What a Helicobacter periplasmic protein asks of a small binder

The target is a periplasmic protein from Helicobacter, possibly a single domain of it: MKKALFFLCVIGLSLAQDSDINSHLSKNSAMLKNYYLAVKKQSANAQYVRFRDFFLIDTKSYYALSPQEKKSLASSLLVMIAIYKRSKPLYSDFGGVSMDGILAEDIDDRRAKTFHYRFDGRYYTDLQNLKKSHILYAYCSLPGFNRCVLLGIGEEW

The binder is a 70-residue miniprotein, and it begins as: MSEEEMERKFRRLEREAEEAGLDVSDPRRRFRAIQEAYRAGYKEEASKDATLLAFELSMLIEIALGRLTA

All the structures here, and all the effects on binding, are computed rather than measured.

What happens if three positions on the binder's third helix change together: lysine 48 to methionine, aspartate 49 to histidine and serine 58 to valine? Predicted binding is far weaker, and the starting design remains the best design so far. In that design Asp49 forms a salt bridge with the target's Arg147, Ser58 hydrogen-bonds to Arg52 and rests on Phe51, and Lys48 only grazes Arg147. With the swaps, the model cannot settle where the binder sits, so no new contacts can be read. Losing the negative charge opposite Arg147 may contribute, but the three swaps cannot be separated.

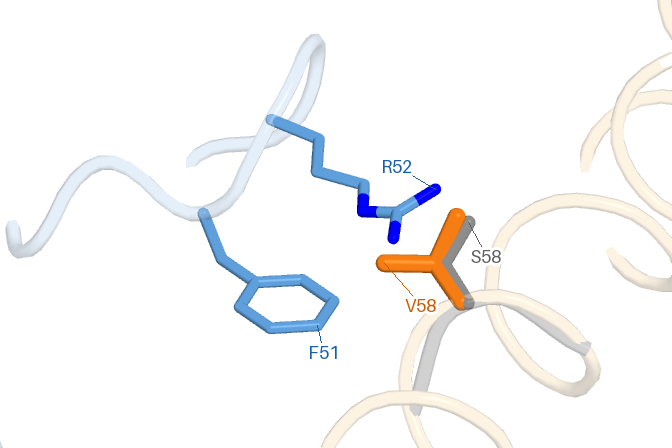
Serine 58 to valine, laid onto the earlier design's pose, with the old side chain in gray, the new one in orange and the target's Phe51 and Arg52 in blue. Dashes in these pictures mark polar contacts in a single prediction; the discussion ignores those that don't recur across predictions.

Leu68 sits in the binder's C-terminal tail, against the target's Met31, Tyr35 and Phe51. Would a larger, aromatic side chain do as well there, with leucine 68 to phenylalanine as the only swap? This one is computed to be strongly unfavorable, and it is not kept. Phe68 still reaches the same three residues, while nearby Ala70 loses its contact with Val49. The extra bulk may fit poorly, though the contacts alone hardly explain so large a drop.

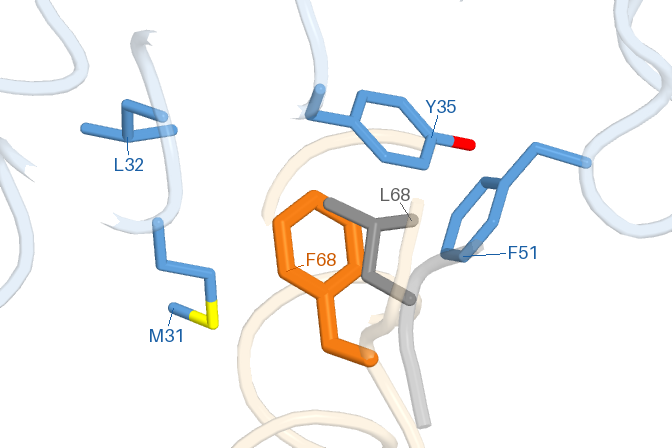
Leucine 68 to phenylalanine, shown with the target's Met31, Leu32, Tyr35 and Phe51.

What if that same tail swap, leucine 68 to phenylalanine, comes with serine 58 to asparagine and isoleucine 63 to lysine on helix 3? The trio is less likely to bind than the best design so far, by the model, so it is set aside. Asn58 keeps serine's contacts with Phe51 and Arg52. Ile63 had lain against Asn28 and Met31; Lys63 instead hydrogen-bonds to Ser19 and to the backbone of Ser23. The binder shifts, and Phe68 keeps only Phe51. Arg30 gains a salt bridge with the target's Asp120, yet the total still falls, perhaps because polar contacts replace greasy ones.

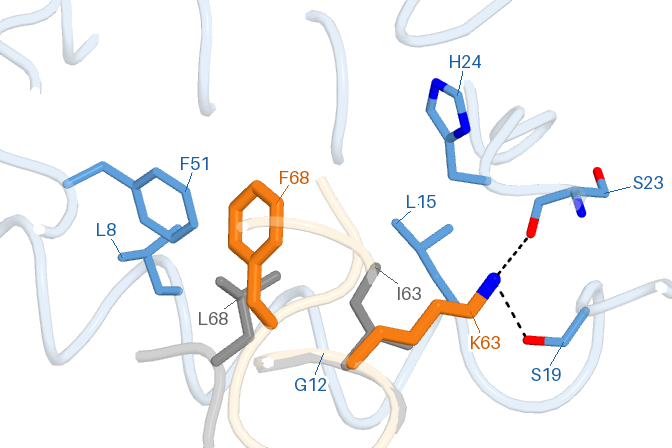
Isoleucine 63 to lysine and leucine 68 to phenylalanine, with the old binder laid onto the new pose and the target's Ser19, Ser23, His24 and Phe51 among the residues drawn.

Glu56, midway along helix 3, forms a salt bridge with the target's Arg122 and also touches Val149. Can glutamate 56 to valine trade that charge for more greasy contact? The swap is expected to reduce affinity greatly, and Glu56 stays. Val56 does lie against Tyr139 and Val149, but the salt bridge is gone and the binder shifts. The likely reason is that Arg122 is left without its negative partner.

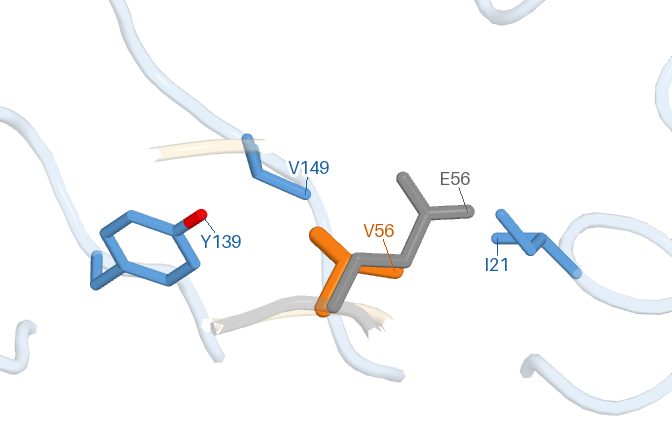
Glutamate 56 to valine, with the old binder laid onto the new pose, beside the target's Ile21, Tyr139 and Val149.

Near the start of helix 3, Glu45 just brushes the target's Arg147. Does its charge matter, if the step is glutamate 45 to alanine? Predicted binding is about the same, and the swap is not carried forward. Ala45 brushes Arg147 just as lightly, and Leu52 loses its contact with Ser141. A side chain that does so little can probably be trimmed at little cost.

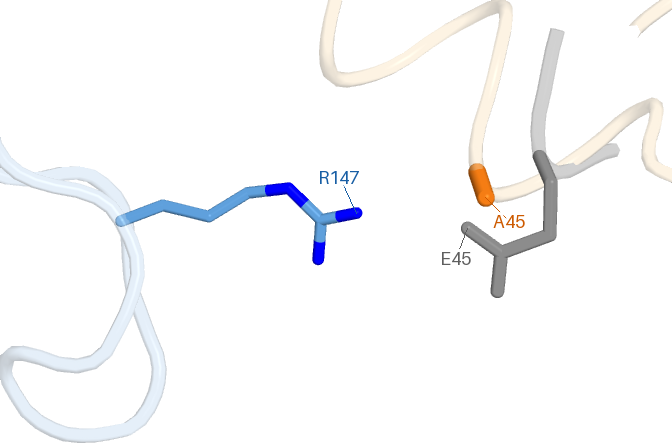
Glutamate 45 to alanine, beside the target's Arg147.

Now consider glutamate 16 to lysine on helix 1, isoleucine 63 to valine on helix 3 and leucine 68 to serine in the tail. How does the trio fare? It is far less likely to bind, by the model, and the best design so far is unchanged. Glu16 had a salt bridge with the target's Arg52; Lys16 has no steady contact, as might be expected when positive faces positive. Val63 touches Met31 and Tyr35, while Ser68 hydrogen-bonds to Tyr35 and to the backbone of Arg50. The binder takes up a different pose, so the blame cannot be divided.

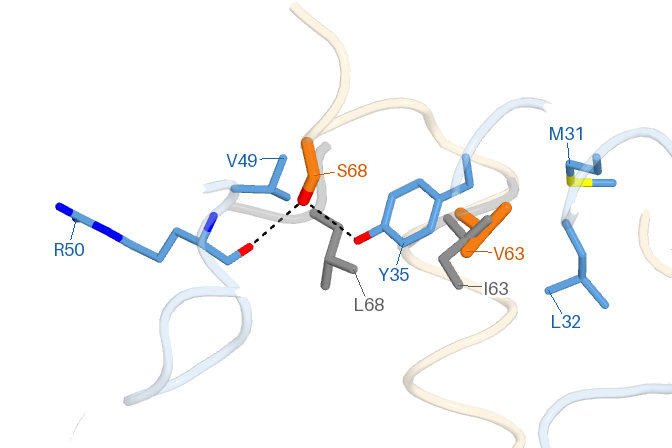
Isoleucine 63 to valine and leucine 68 to serine, with the old binder laid onto the new pose and the target's Met31, Leu32, Tyr35, Val49 and Arg50 drawn.

What follows from arginine 30 to aspartate on helix 2, with phenylalanine 55 to isoleucine and isoleucine 63 to threonine on helix 3? Together they are computed to be highly unfavorable, and none is kept. Phe55 had filled a pocket of Phe51, Phe54, Leu56, Leu78 and Tyr139; Ile55 keeps only Phe54, Leu78 and Tyr139. Thr63 just grazes Asn28. Asp30 removes a positive charge that sat near the target's Arg122, but finds only glancing contacts of its own. The smaller side chain at 55 may leave the pocket underfilled, though the swaps were not tested apart.

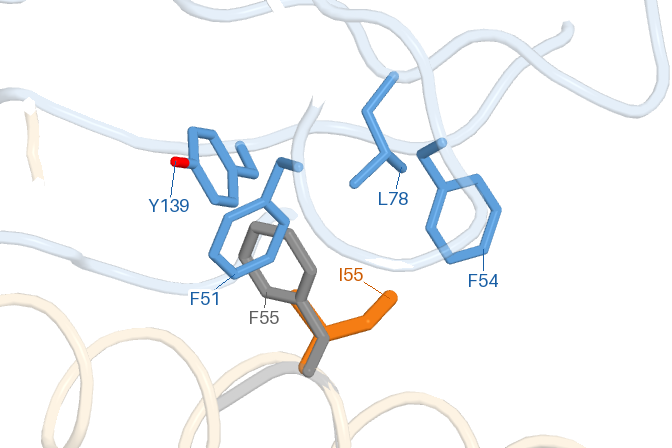
Phenylalanine 55 to isoleucine, with the old binder laid onto the new pose, among the target's Phe51, Phe54, Leu78 and Tyr139.

Back in the tail, could an aromatic ring with a hydroxyl suit the site, using leucine 68 to tyrosine alone? Predicted binding is much weaker, and Leu68 stays. Tyr68 touches only Met31, giving up Tyr35 and Phe51, and Ala70 loses Ala38 and Val49. The site seems to have little room for a large ring.

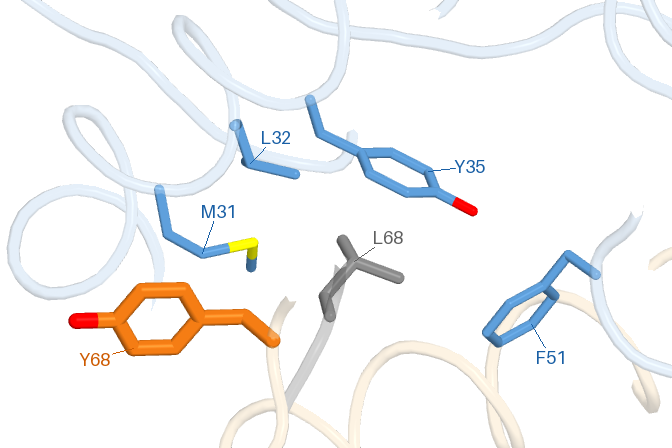
Leucine 68 to tyrosine, shown with the target's Met31, Leu32, Tyr35 and Phe51.

What if phenylalanine 55 to threonine and isoleucine 63 to histidine, both on helix 3, are joined by threonine 69 to leucine in the tail? The combination is expected to reduce affinity sharply, and the best design so far stands. The model finds no dependable placement for this binder, so its contacts cannot be compared. Threonine is small and partly polar, which probably suits the greasy pocket around position 55 badly, but the other two swaps may share the blame.

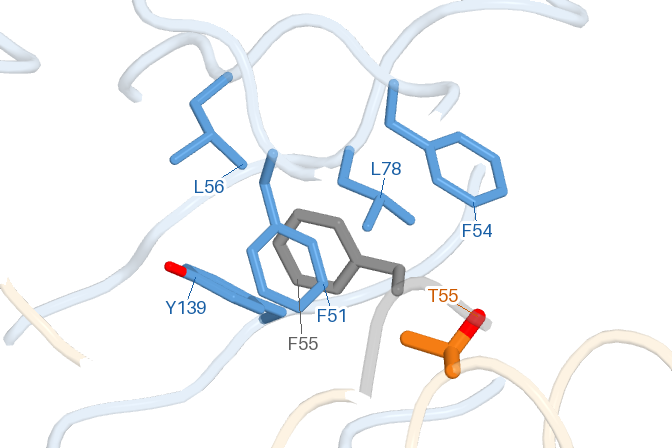
Phenylalanine 55 to threonine, among the target's Phe51, Phe54, Leu56, Leu78 and Tyr139.

And glutamate 45 to tyrosine, methionine 59 to tyrosine and glutamate 62 to aspartate, all on helix 3? By the model, this version is far less likely to bind, and it goes no further. Tyr45 gains a hydrogen bond to the target's Arg147. Asp62 keeps the salt bridge with Arg52 but, being shorter, loses Phe51. Met59 had touched Phe51 and Leu151; Tyr59 keeps Leu151 and hydrogen-bonds to its backbone. The binder shifts, and these contacts do not show which swap costs most.

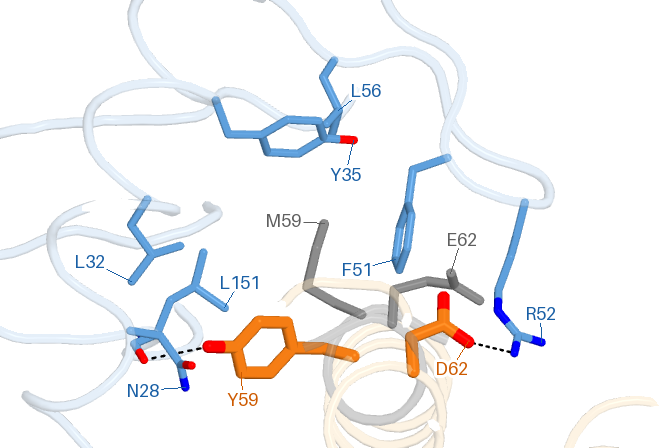
Methionine 59 to tyrosine and glutamate 62 to aspartate, near the target's Tyr35, Phe51, Arg52 and Leu151.

Suppose position 59 changes alone, methionine 59 to leucine, one greasy side chain for another. Does the shape matter? Predicted binding is stronger, and this becomes the best design so far, so Leu59 is carried forward. It touches Tyr35 and Phe51 where methionine touched Phe51 and Leu151. Elsewhere, Arg30 gains a salt bridge with the target's Asp120, Leu22 meets His24 and Glu45 rests on Arg147, while Leu52, Leu68 and Ala70 each lose a contact. Leucine's more compact side chain may simply fit better here.

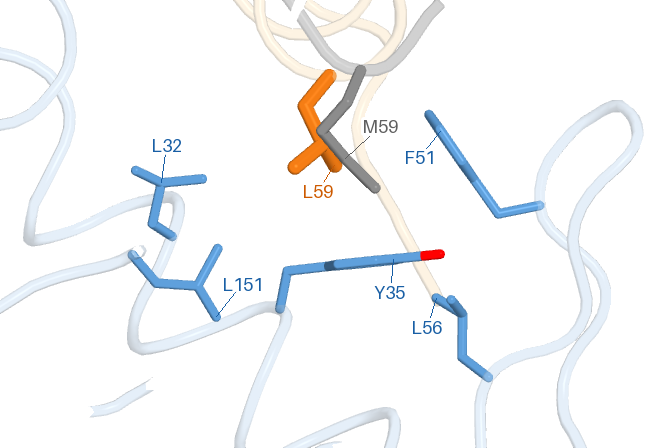
Methionine 59 to leucine, near the target's Leu32, Tyr35, Phe51, Leu56 and Leu151.

With Leu59 in place, Asp49 bridges to both Arg118 and Arg147. What do aspartate 49 to asparagine, phenylalanine 55 to leucine and, in the tail, arginine 67 to lysine do? They are computed to be strongly unfavorable together, and all three are dropped. The model no longer places the binder reliably. Asparagine has no charge to offer two arginines, a plausible part of the loss, but the trio leaves the shares unknown.

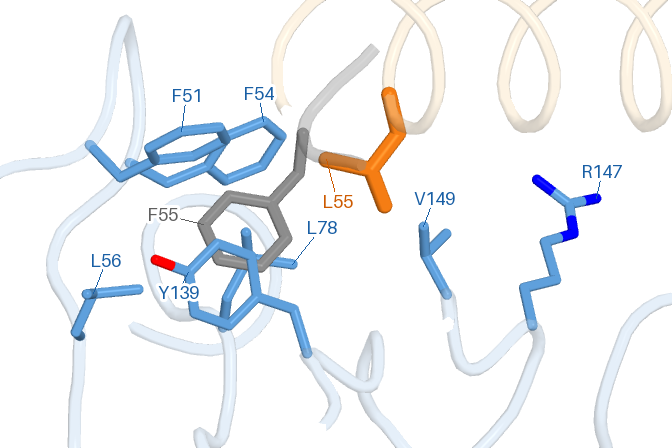
Phenylalanine 55 to leucine, with the target's Phe51, Phe54, Leu56, Leu78, Tyr139, Arg147 and Val149 drawn.

Could glutamate 45 to aspartate and alanine 54 to valine on helix 3 go with leucine 68 to phenylalanine in the tail? This set is expected to reduce affinity, and it is not kept. Asp45 gains a salt bridge with Arg147, and Val54 lies against Phe54, which alanine only grazed. Phe68 touches Met31 and Tyr35 but gives up Phe51. The gains look sound on paper, so the larger ring at 68 may again be the burden.

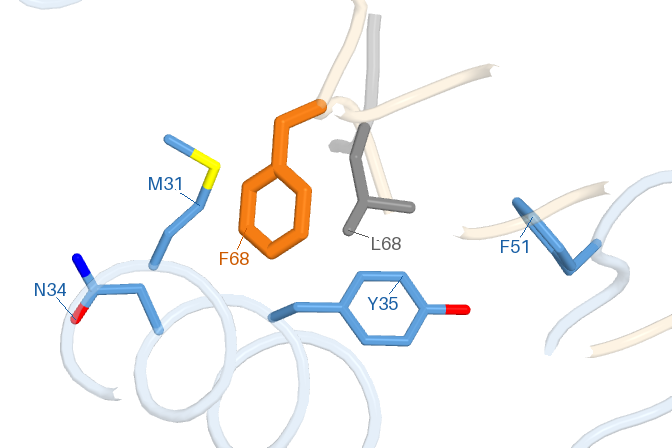
Leucine 68 to phenylalanine, shown with the target's Met31, Asn34, Tyr35 and Phe51.

How does the binder take aspartate 26 to glutamate at helix 2, with glutamate 56 to isoleucine and isoleucine 63 to leucine on helix 3? Predicted binding is far weaker, and the best design so far holds. No trustworthy pose emerges. Asp26 had barely met Ile21, while Ile63 lay against Asn28, Met31 and Leu32. Ile56 cannot make the salt bridge to Arg122, a likely factor among the three.

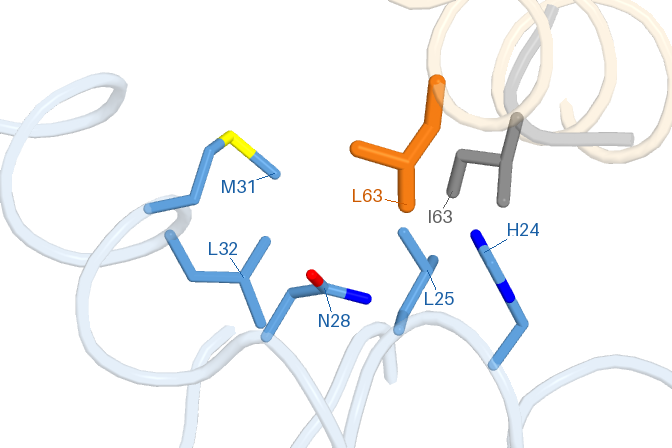
Isoleucine 63 to leucine, among the target's His24, Leu25, Asn28, Met31 and Leu32.

Thr51, on helix 3, rests on the target's Phe54. Would a bulkier, greasier residue gain anything, with threonine 51 to isoleucine? Predicted binding is essentially unchanged, and the swap is not adopted. Ile51 only skims Phe54 and Ser75, though Leu68 regains Met31. The added bulk seems to find little to press against.

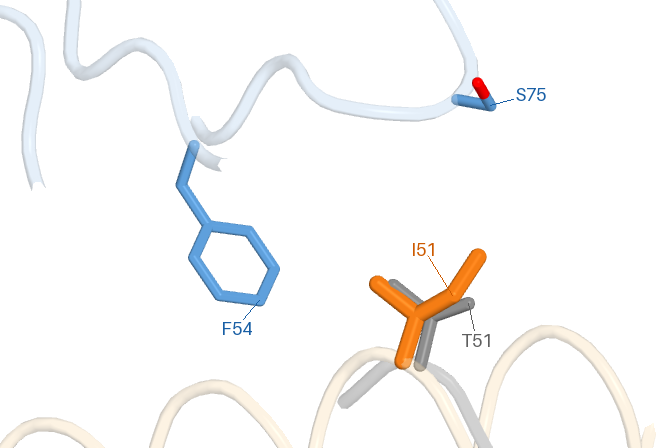
Threonine 51 to isoleucine, near the target's Phe54 and Ser75.

What if helix 3 takes three greasier or reshaped side chains: glutamate 45 to tryptophan, phenylalanine 55 to isoleucine and glutamate 56 to phenylalanine? The result is far less likely to bind, by the model, and is discarded. Trp45 finds no steady contact, Ile55 only skims Phe51, Arg52 and Tyr139, and Phe56 touches Val149 and Leu151 in place of the salt bridge to Arg122. The binder ends in a different pose. Lost charge and a poorly filled pocket are both plausible causes.

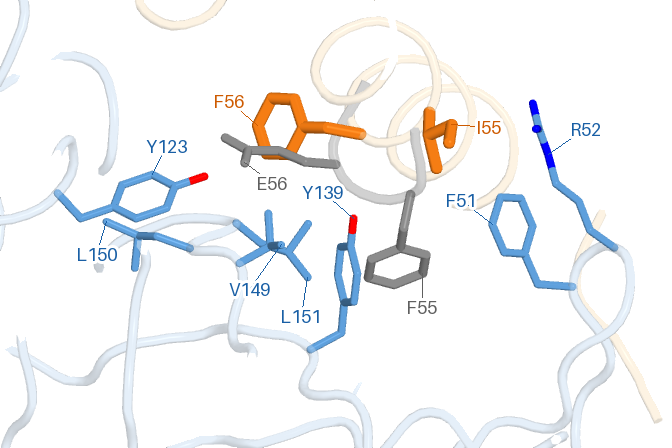
Phenylalanine 55 to isoleucine and glutamate 56 to phenylalanine, near the target's Arg52, Tyr123, Tyr139, Val149 and Leu151.

Consider glutamate 44 to glutamine, lysine 48 to glutamine and leucine 60 to valine, all on helix 3. What do they do together? Predicted binding is stronger, and all three are carried into a new best design so far. Gln44 now touches Pro143. Lys48 had touched Arg147 and hydrogen-bonded to the backbone of Leu142; Gln48 hydrogen-bonds to Ser141 and to the backbones of Leu142 and Pro143. Val60 meets Ile21, His24 and Leu25, where leucine met His24 alone. Removing a positive charge beside Arg147 may help, but the three swaps are not separated.

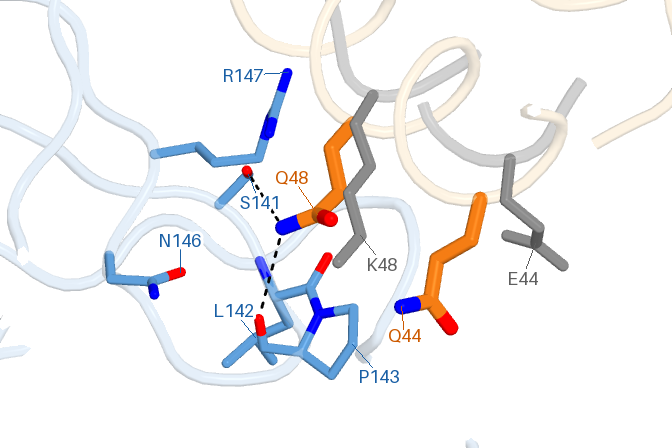
Glutamate 44 to glutamine and lysine 48 to glutamine, beside the target's Ser141, Leu142, Pro143, Asn146 and Arg147.

That design is the overall best. It differs from the start by methionine 59 to leucine, glutamate 44 to glutamine, lysine 48 to glutamine and leucine 60 to valine, and its predicted binding is far stronger than the start's: MSEEEMERKFRRLEREAEEAGLDVSDPRRRFRAIQEAYRAGYKQEASQDATLLAFELSLVIEIALGRLTA

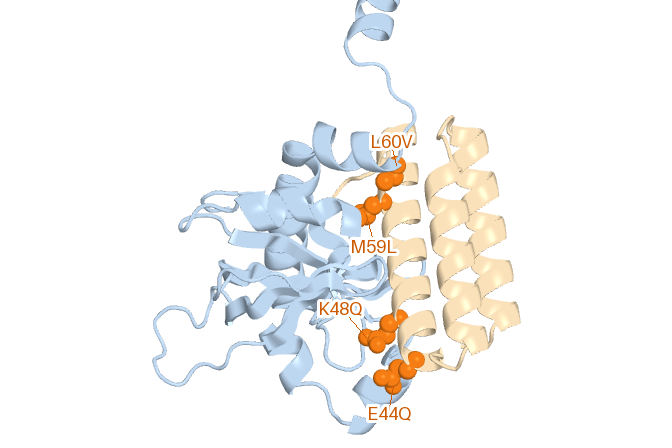
The whole final complex, with the target in pale blue, the binder in pale orange and the side chains that differ from the start as orange spheres.

So what does this target want from a binder? The predictions favor a third helix that sets greasy side chains between charged ones. Position 55 appears to want phenylalanine, in the pocket lined by the target's Phe51, Phe54, Leu56, Leu78, Tyr139 and Val149; isoleucine, leucine and threonine all appear in much weaker designs, though never alone. Position 59 favors leucine over methionine, a swap tested by itself. Position 68 favors leucine: phenylalanine and tyrosine each fail badly alone, so large rings are best avoided there.

The target's arginines favor negative partners. Glu56 opposite Arg122 has the firmest support, since valine alone costs a great deal. Asp49 near Arg118 and Arg147, and Glu16 and Glu62 near Arg52, fit the same pattern, but their replacements were tried only in company. Isoleucine at 63 is also worth keeping, with the same doubt. Near Ser141 to Pro143, glutamine at 48 looks promising, alongside glutamine 44 and valine 60, as a set whose shares are unknown. Positions 45 and 51 look more forgiving, since alanine and isoleucine there, each alone, change little.